Designing a minibinder against a TfoX C-terminal domain-containing protein

Target, from Companilactobacillus (possibly a single domain of the protein): MKDVGDEFDIEKLTDLPNIGKVLNEQLSKINVTDVATLKELGSQKAYLKLKSLKAPDRFYCIQMLYSLEGAIQGVPYTKLSSEKKTELLDFFRKNK

Starting binder, 64 residues: QNDEELAEEMTLEQLRRILRELRGYLRAMRRDVKRGEATEEELEAMEESFNMVWRAFMRKKRAQ

Here is the predicted structure of the unmutated complex.
């Protein structure tokens, strides 16, 4: 954000674990462009909004949910708890 | 619009690219299951996603 030398508490999404260039570009299409916005939205709602884009070159699998939640928690997705992974898997299957 | 319907609307090239990506995720998750860092249920969910896209790809390829 070149024109905001005085940004307040805004961190770039690509500073988070699990969020690379492709996921960042997709999140920007749903107007999620900073960490605070992603955290407020949550992984499950972000996943649904991404799916609603119906991007012709994207297919969203359980890995996407794990990546989003890990980013929100500030950890690699491999560090997510069993309880959280179970919650996300149940959500994924109910929203296929 | 469910995932299967979405996959049916994709081109062969899009489906090929998605399959390559999903194959990578499958390999990683199989490794995680061996390490006890993922469950068979999680792997099954990833395999279901791959198979869904694979079926759409094969149906579209056969229609050419």
């Amino acid at each position: 954000m070149k024109d905001v030398g005085d940004e307040f508490d805004i961190e770039k999404l690509t500073d988070l674990p699990n969020i690379g260039k492709v996921l960042n570009e997709q999140l920007s299409k749903i107007n999620v462009t900073d960490v605070a916005t992603l955290k407020e939205l949550g992984s499950q709602k972000a996943y649904l909004k991404l799916k609603s884009l119906k991007a012709p070159d994207r297919f969203y699998c359980i890995q996407m949910l794990y990546s989003l939640e890990g980013a929100i928690q500030g950890v690699p997705y491999t560090k997510l708890s069993s309880e959280k992974k179970t919650e996300l898997l149940d959500f994924f299957r109910k929203n296929k | 619009q469910n995932d299967e319907e979405l996959a049916e609307e994709m081109t062969l090239e899009q489906l090929r690219r998605i399959l390559r990506e999903l194959r990578g995720y499958l390999r990683a998750m199989r490794r995680d299951v061996k390490r006890g860092e993922a469950t068979e249920e999680e792997l099954e969910a990833m395999e279901e996603s791959f198979n869904m896209v694979w079926r759409a790809f094969m149906r579209k390829k056969r229609a050419q």

The site centred on a target loop running from Lys54 to Cys61, which offered hydrophobic Phe59 beside charged Asp57 and Arg58. Target helices added Ile62, Gln63, Tyr66, Tyr77 and Leu89, while Lys51, Lys85, Arg93 and the terminal Lys96 presented positive charges to the three-helix binder.

All structures and binding outcomes here were computed, not measured. Each mutant of the binder was made from, and compared with, the best design so far, called the baseline.

1. I18V/E41R/M52F changed two residues lying against target Phe59, along with Glu41, which touched target Leu89 and paired with Arg93. With these mutations, binding was predicted to be poorer. Both Phe59 contacts survived, and Arg41 paired with target Asp90 but sat near Arg93. Repulsion may have contributed, though it was not isolated.

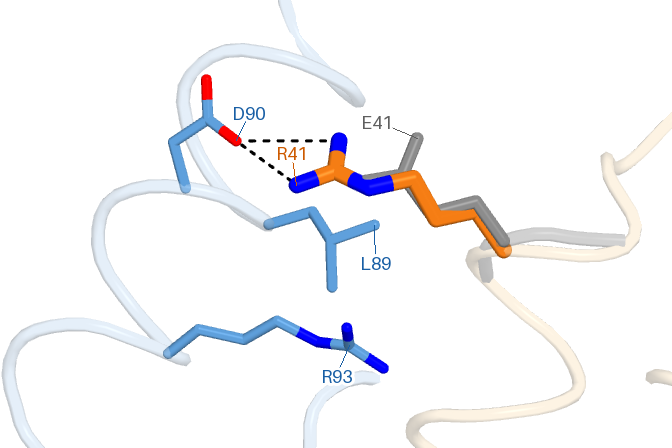
E41R beside target Leu89, Asp90 and Arg93, with the old side chain gray, the new one orange and target residues blue. In every panel, a dashed line is a polar contact in that particular model; the discussion ignores those that don't recur across predictions.

2. E9L/Q14E/M58E replaced Gln14, which rested on target Pro56, and two residues without steady target contacts. The modelled interface was plausibly far less stable. No reliable bound arrangement emerged, so contacts could not identify the cause.

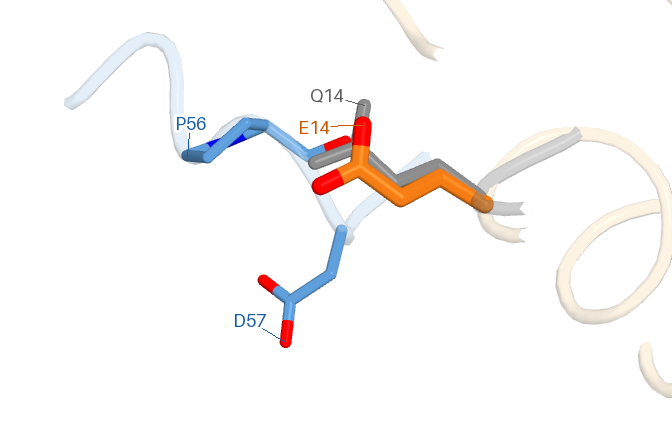
Q14E, laid onto the earlier design's pose, near target Pro56 and Asp57.

3. N2Q/L6F/Q14H altered Asn2, which grazed target Lys96, and Leu6 and Gln14, which met target Lys54 and Pro56 respectively. Affinity was expected to decrease sharply. The binder could not be placed with confidence, leaving the damage unexplained.

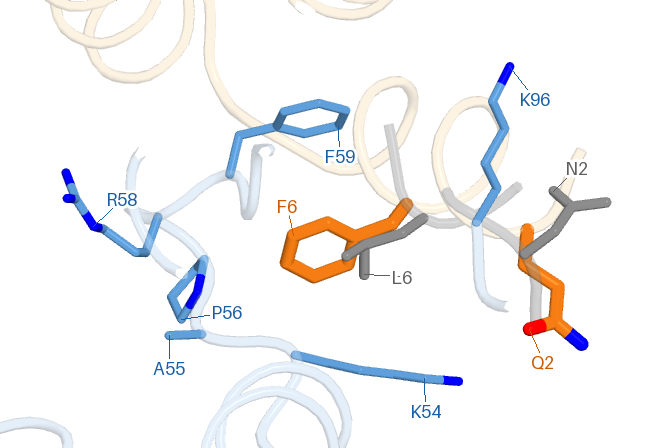
L6F and N2Q with target Lys54, Pro56, Phe59 and Lys96.

4. M46Q replaced a helix 3 methionine that touched target Cys61. In summary, the prediction was an improvement, and this mutant became the baseline. Gln46 kept that contact and also reached target Ile62 and Gln63, suggesting that a slender side chain with an amide tip suited this partly polar patch.

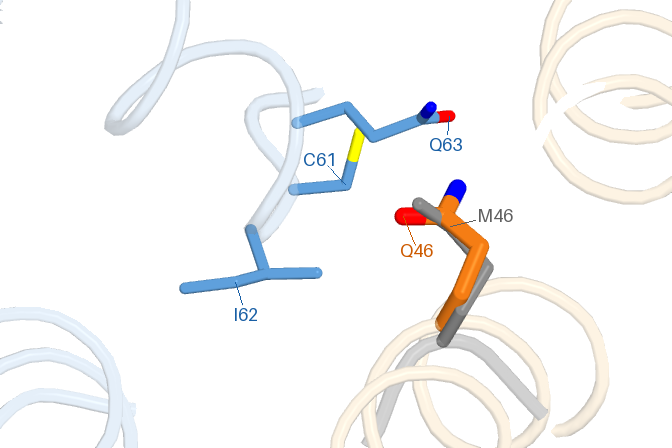
M46Q with target Cys61, Ile62 and Gln63.

5. D32P changed a helix 2 aspartate that brushed target Tyr77 and Thr78. Against the baseline, the mutant's predicted hold was much looser. Pro32 made no steady contact, and binder Gln46 lost target Ile62. Proline lacks a backbone amide hydrogen and probably disturbed the helix.

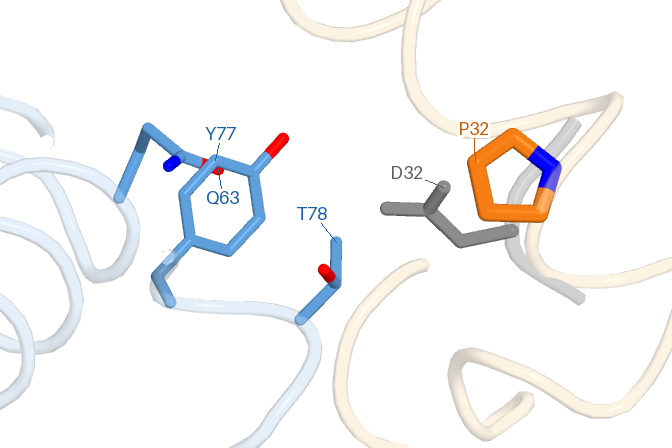
D32P with target Gln63, Tyr77 and Thr78.

6. Q14W/E41Q/E48L replaced the glutamine on target Pro56 and two glutamates paired with target Arg93, of which Glu48 also paired with target Lys96. Binding was predicted to be far poorer. No dependable pose was found. Removing two acids from a basic patch was one possible cause, and the bulky tryptophan another.

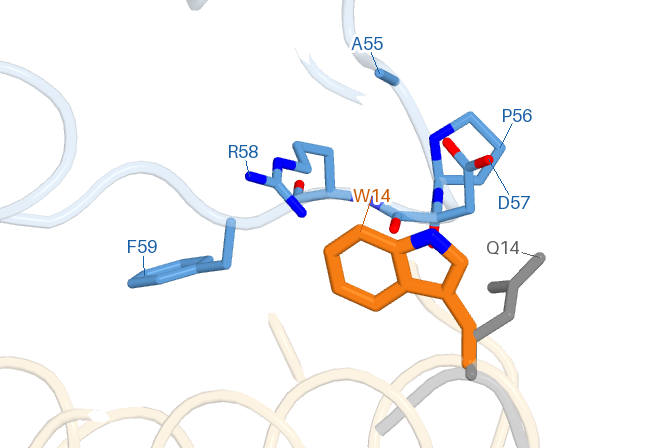
Q14W, laid onto the earlier design's pose, beside target Ala55 through Phe59.

7. D3Y replaced an aspartate that formed a salt bridge with target Lys51 and touched Phe59 and Lys96. The computed interface was plausibly less stable. Tyr3 lay against target Tyr60 instead, and binder Glu21 lost its bridge to target Arg58. New packing elsewhere apparently did not repay the lost charge pairs.

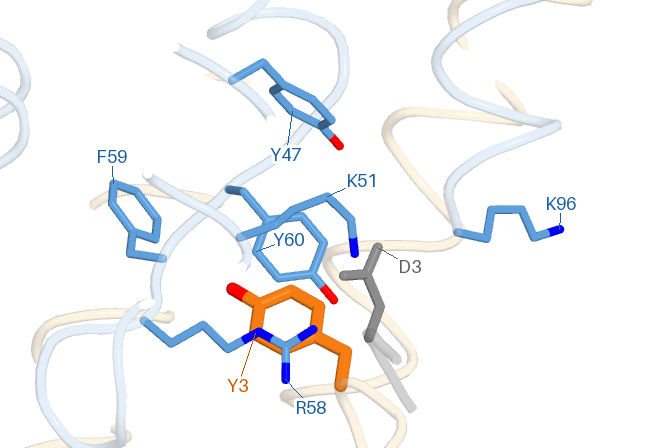
D3Y with target Lys51, Arg58, Phe59, Tyr60 and Lys96.

8. D3T/Y25F/E37I changed that same aspartate, Tyr25 on target Cys61 and Gln63, and Glu37, whose backbone hydrogen-bonded to target Lys85. Affinity was expected to decrease. Phe25 and Ile37 preserved those contacts, whereas Thr3 retained only target Phe59. The missing salt bridge was again a reasonable suspect.

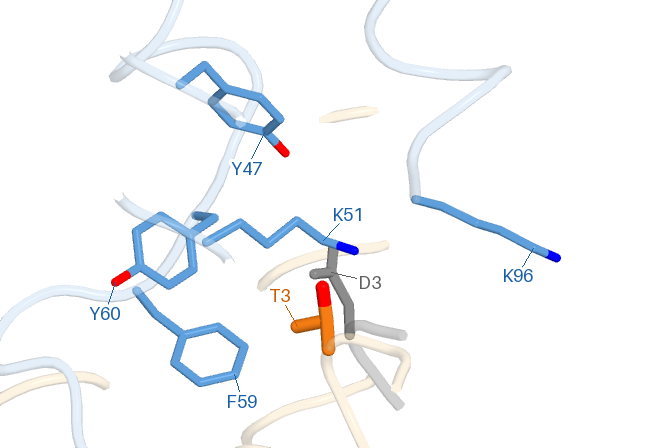
D3T with target Lys51, Phe59 and Lys96.

9. Q46Y exchanged the glutamine spanning target Cys61, Ile62 and Gln63 for an aromatic residue. The prediction amounted to a large setback. Tyr46 hydrogen-bonded to target Gln63 but left Cys61, while binder Glu37 lost its bond to target Lys85 and Glu42 its packing against target Tyr66. The ring may have been too bulky to let its neighbours seat properly.

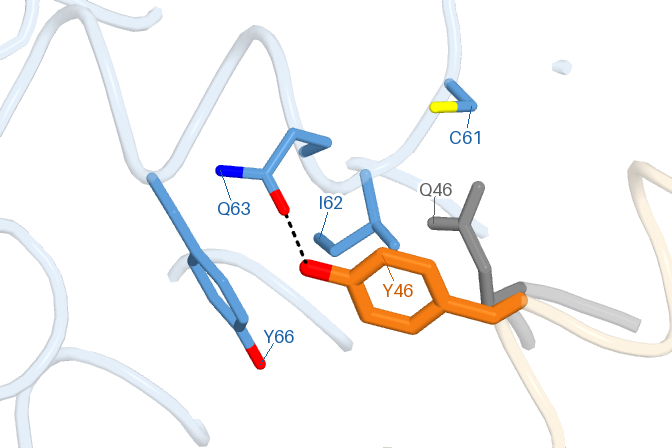
Q46Y with target Cys61, Ile62, Gln63 and Tyr66.

10. L26S/S49I altered Leu26, which had no steady target contact, and Ser49, which skimmed target Phe59, Cys61 and Phe92. The modelled hold was much looser than the baseline's. Ile49 met target Phe92, but binder Leu22 lost target Cys61. Either crowding at position 49 or a binder core weakened by Ser26 could have been responsible.

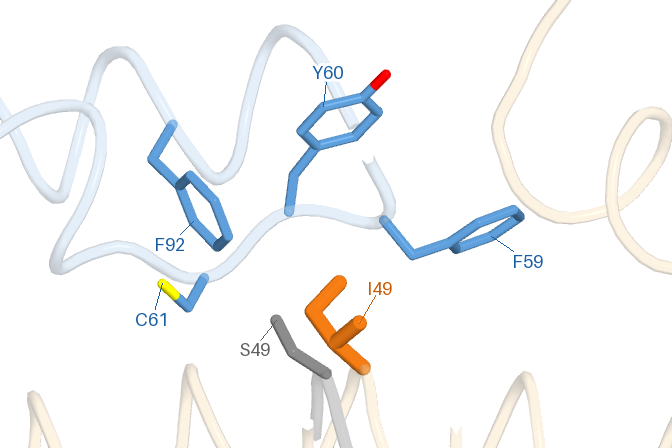
S49I with target Phe59, Tyr60, Cys61 and Phe92.

11. L6M/M10K/V53Y changed Leu6 and Met10, both only glancing off the central target loop, and Val53, which rested on target Phe59. Binding was predicted to be better, and all three mutations entered the baseline. Met6 remained marginal, but Lys10 hydrogen-bonded to the target backbone at Ala55, Pro56 and Arg58. Tyr53 kept target Phe59 and bonded to the backbone of Tyr60, while binder Asp32 gained a bond to target Tyr77. Satisfying exposed loop backbone groups plausibly helped, though the credit could not be divided.

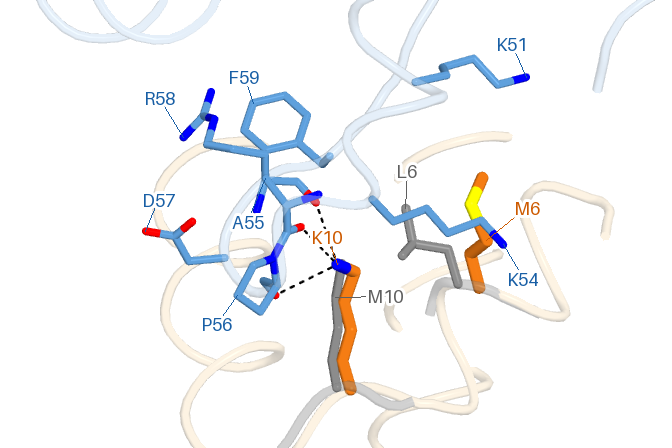
M10K and L6M with target Lys51 and Lys54 through Phe59.

12. K10L removed the amine that bonded to the target's loop backbone. The modelled interface was plausibly less stable. Leu10 merely grazed target Pro56, and binder Glu21 lost its bridge to target Arg58. This single mutation supported the inference that the loop's carbonyls favored a hydrogen-bond donor here.

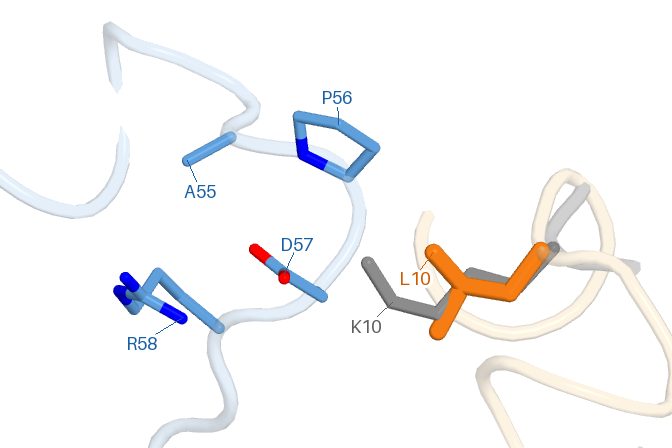
K10L with target Ala55 through Arg58.

13. E37H changed a loop glutamate that now lay against target Thr78. Affinity was expected to stay about level, and the baseline was kept. His37 made the same contact, so negative charge seemed dispensable there.

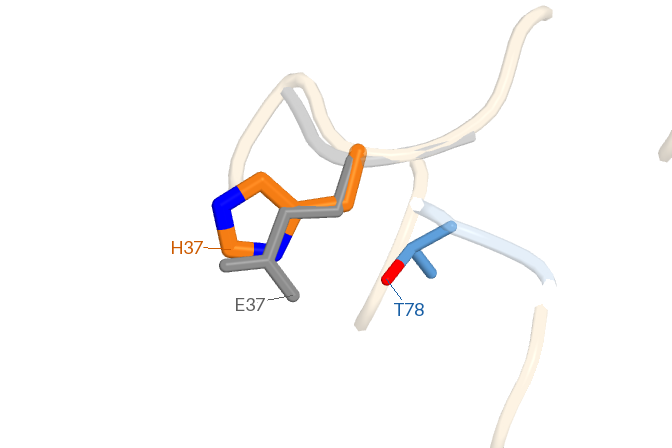
E37H with target Thr78.

14. Q46I/E48I replaced Gln46, which touched target Cys61 and Ile62 and now bonded to the Gln63 backbone, and Glu48, the partner of target Lys96. In sum, a large setback was predicted. Both isoleucines made only faint contact, and binder Asp32 and Tyr53 lost their hydrogen bonds. The branched hydrocarbons probably lacked both the reach and the polarity required.

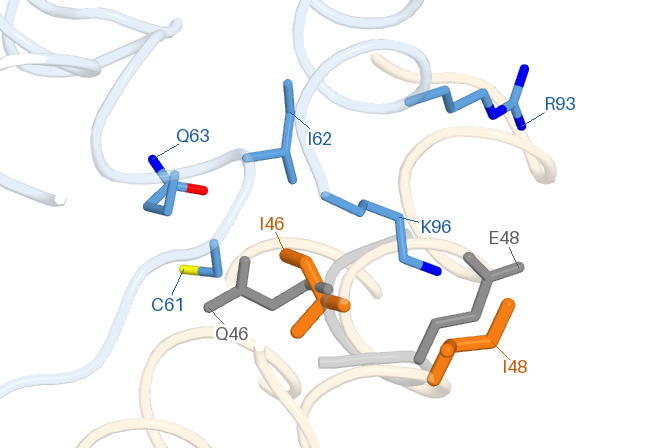
Q46I and E48I with target Cys61, Ile62, Gln63, Arg93 and Lys96.

15. Q14D/Y25I altered Gln14 on target Pro56 and Tyr25, now on target Phe59 and Gln63. The predicted hold was firmer than the baseline's, and both mutations were carried forward. Asp14 lay against target Asp57, while Ile25 kept the tyrosine's partners. These contacts did not readily explain the gain.

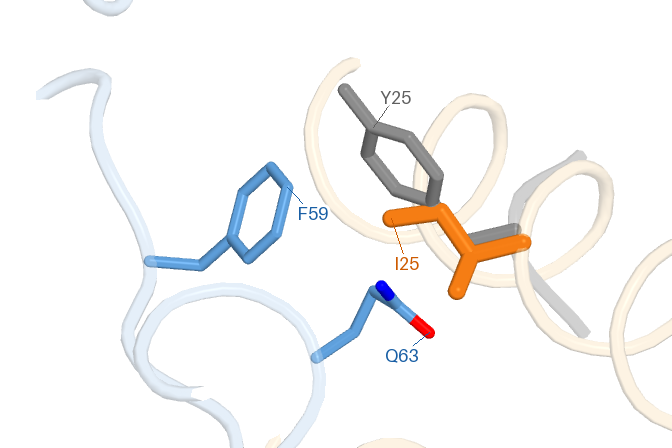
Y25I with target Phe59 and Gln63.

16. I18W/D32Y/Y53W enlarged Ile18, which lay along target Asp57 to Phe59, and the residues hydrogen-bonded to target Tyr77 and Tyr60. Binding was predicted to be far poorer. Trp53 kept its backbone bond, but Tyr32 made only packing contacts, and Trp18 reached target Val22 and Met64. The binder shifted and lost its bridge to target Lys51, possibly displaced by the added bulk.

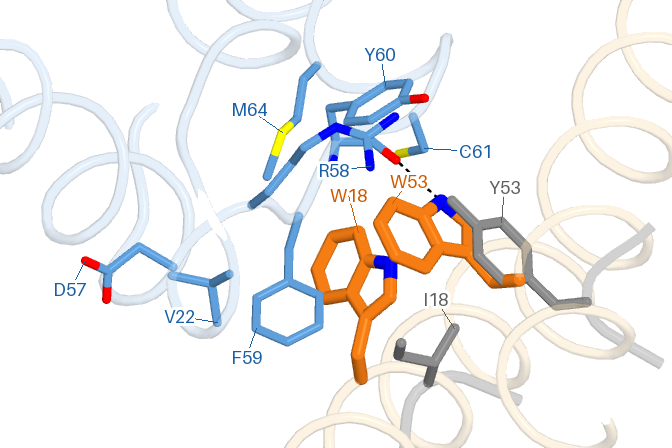
I18W and Y53W with target Val22, Phe59, Tyr60 and Met64.

17. E21R/E41L replaced the glutamates paired with target Arg58 and Arg93 respectively. The computed interface was plausibly much less stable. The pose shifted, both new side chains scarcely met the target, and binder Asp3 lost target Lys51. Losing the charge pairs, perhaps with repulsion between the new arginine and target Arg58, likely unseated the binder.

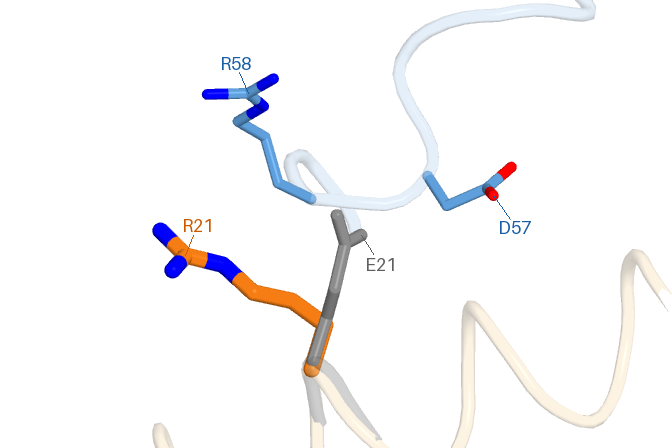
E21R near target Asp57 and Arg58, with the old binder laid onto the new pose.

18. M29H/D32H changed Met29 on target Gln63 and Asp32, hydrogen-bonded to target Tyr77. Affinity was expected to stay roughly put, and neither mutation was kept. His32 preserved the bond and added packing against target Tyr77 and Thr78, whereas His29 made only light contact. Gains and losses may have cancelled.

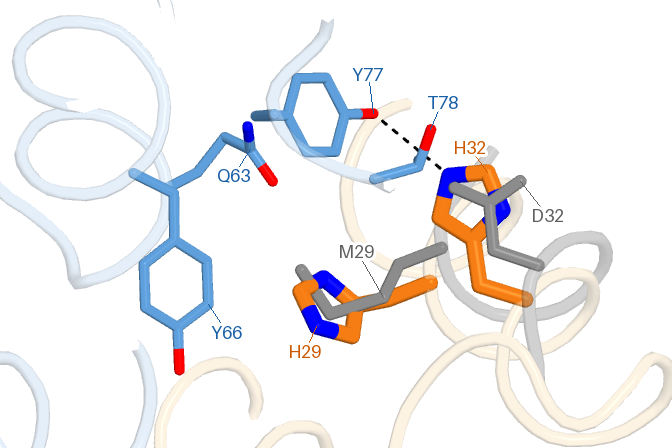
D32H and M29H with target Gln63, Tyr66, Tyr77 and Thr78.

19. D3S/I25V shortened Asp3, paired with target Lys51, and Ile25, which touched target Phe59 and Gln63. Overall, the prediction was a setback. Ser3 offered target Lys51 a hydrogen bond in place of the salt bridge, and Val25 no longer reached target Phe59. Either loss could have mattered.

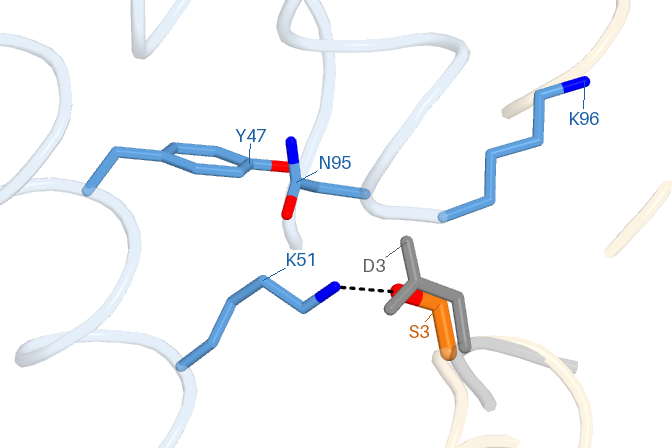
D3S with target Tyr47, Lys51, Asn95 and Lys96.

The best design was mutant 15, which carried L6M/M10K/Q14D/Y25I/M46Q/V53Y. Its interface was confidently modelled, and it was predicted to bind far better than the start.

Final binder: QNDEEMAEEKTLEDLRRILRELRGILRAMRRDVKRGEATEEELEAQEESFNMYWRAFMRKKRAQ

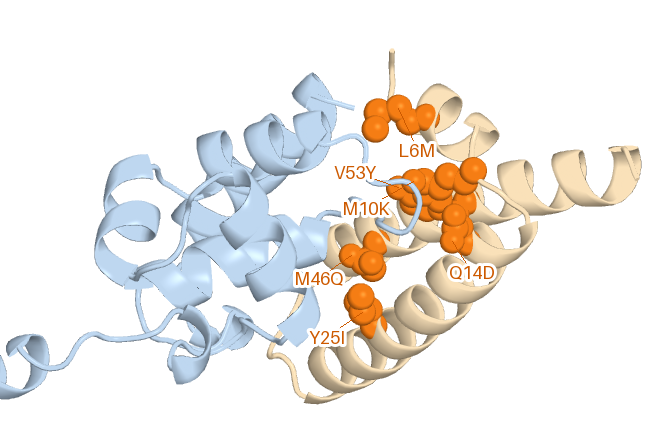
The final complex, with the target pale blue, the binder pale orange and side chains that differ from the start as orange spheres.

The predictions favored a binder that surrounded target Phe59 with moderately sized hydrophobic residues (Ile18, Leu22 and Ile25) and hydrogen-bonded to the nearby target backbone through Lys10, Gln46 and Tyr53. Single mutations supported Lys10 and Gln46, whereas Tyr53 and Ile25 arrived with other changes. Around this centre, the predictions favored acids facing the target's bases: most clearly binder Asp3 opposite Lys51 and, on evidence from combined mutations, binder Glu21 and Glu41 opposite Arg58 and Arg93. Histidine was tolerated at binder position 37, and at 29 and 32 together. The changes to avoid were removal of those charge pairs, hydrocarbon in place of the backbone-binding donors, proline in helix 2, an aromatic ring at position 46 and, less certainly, extra bulk at 18 or 49.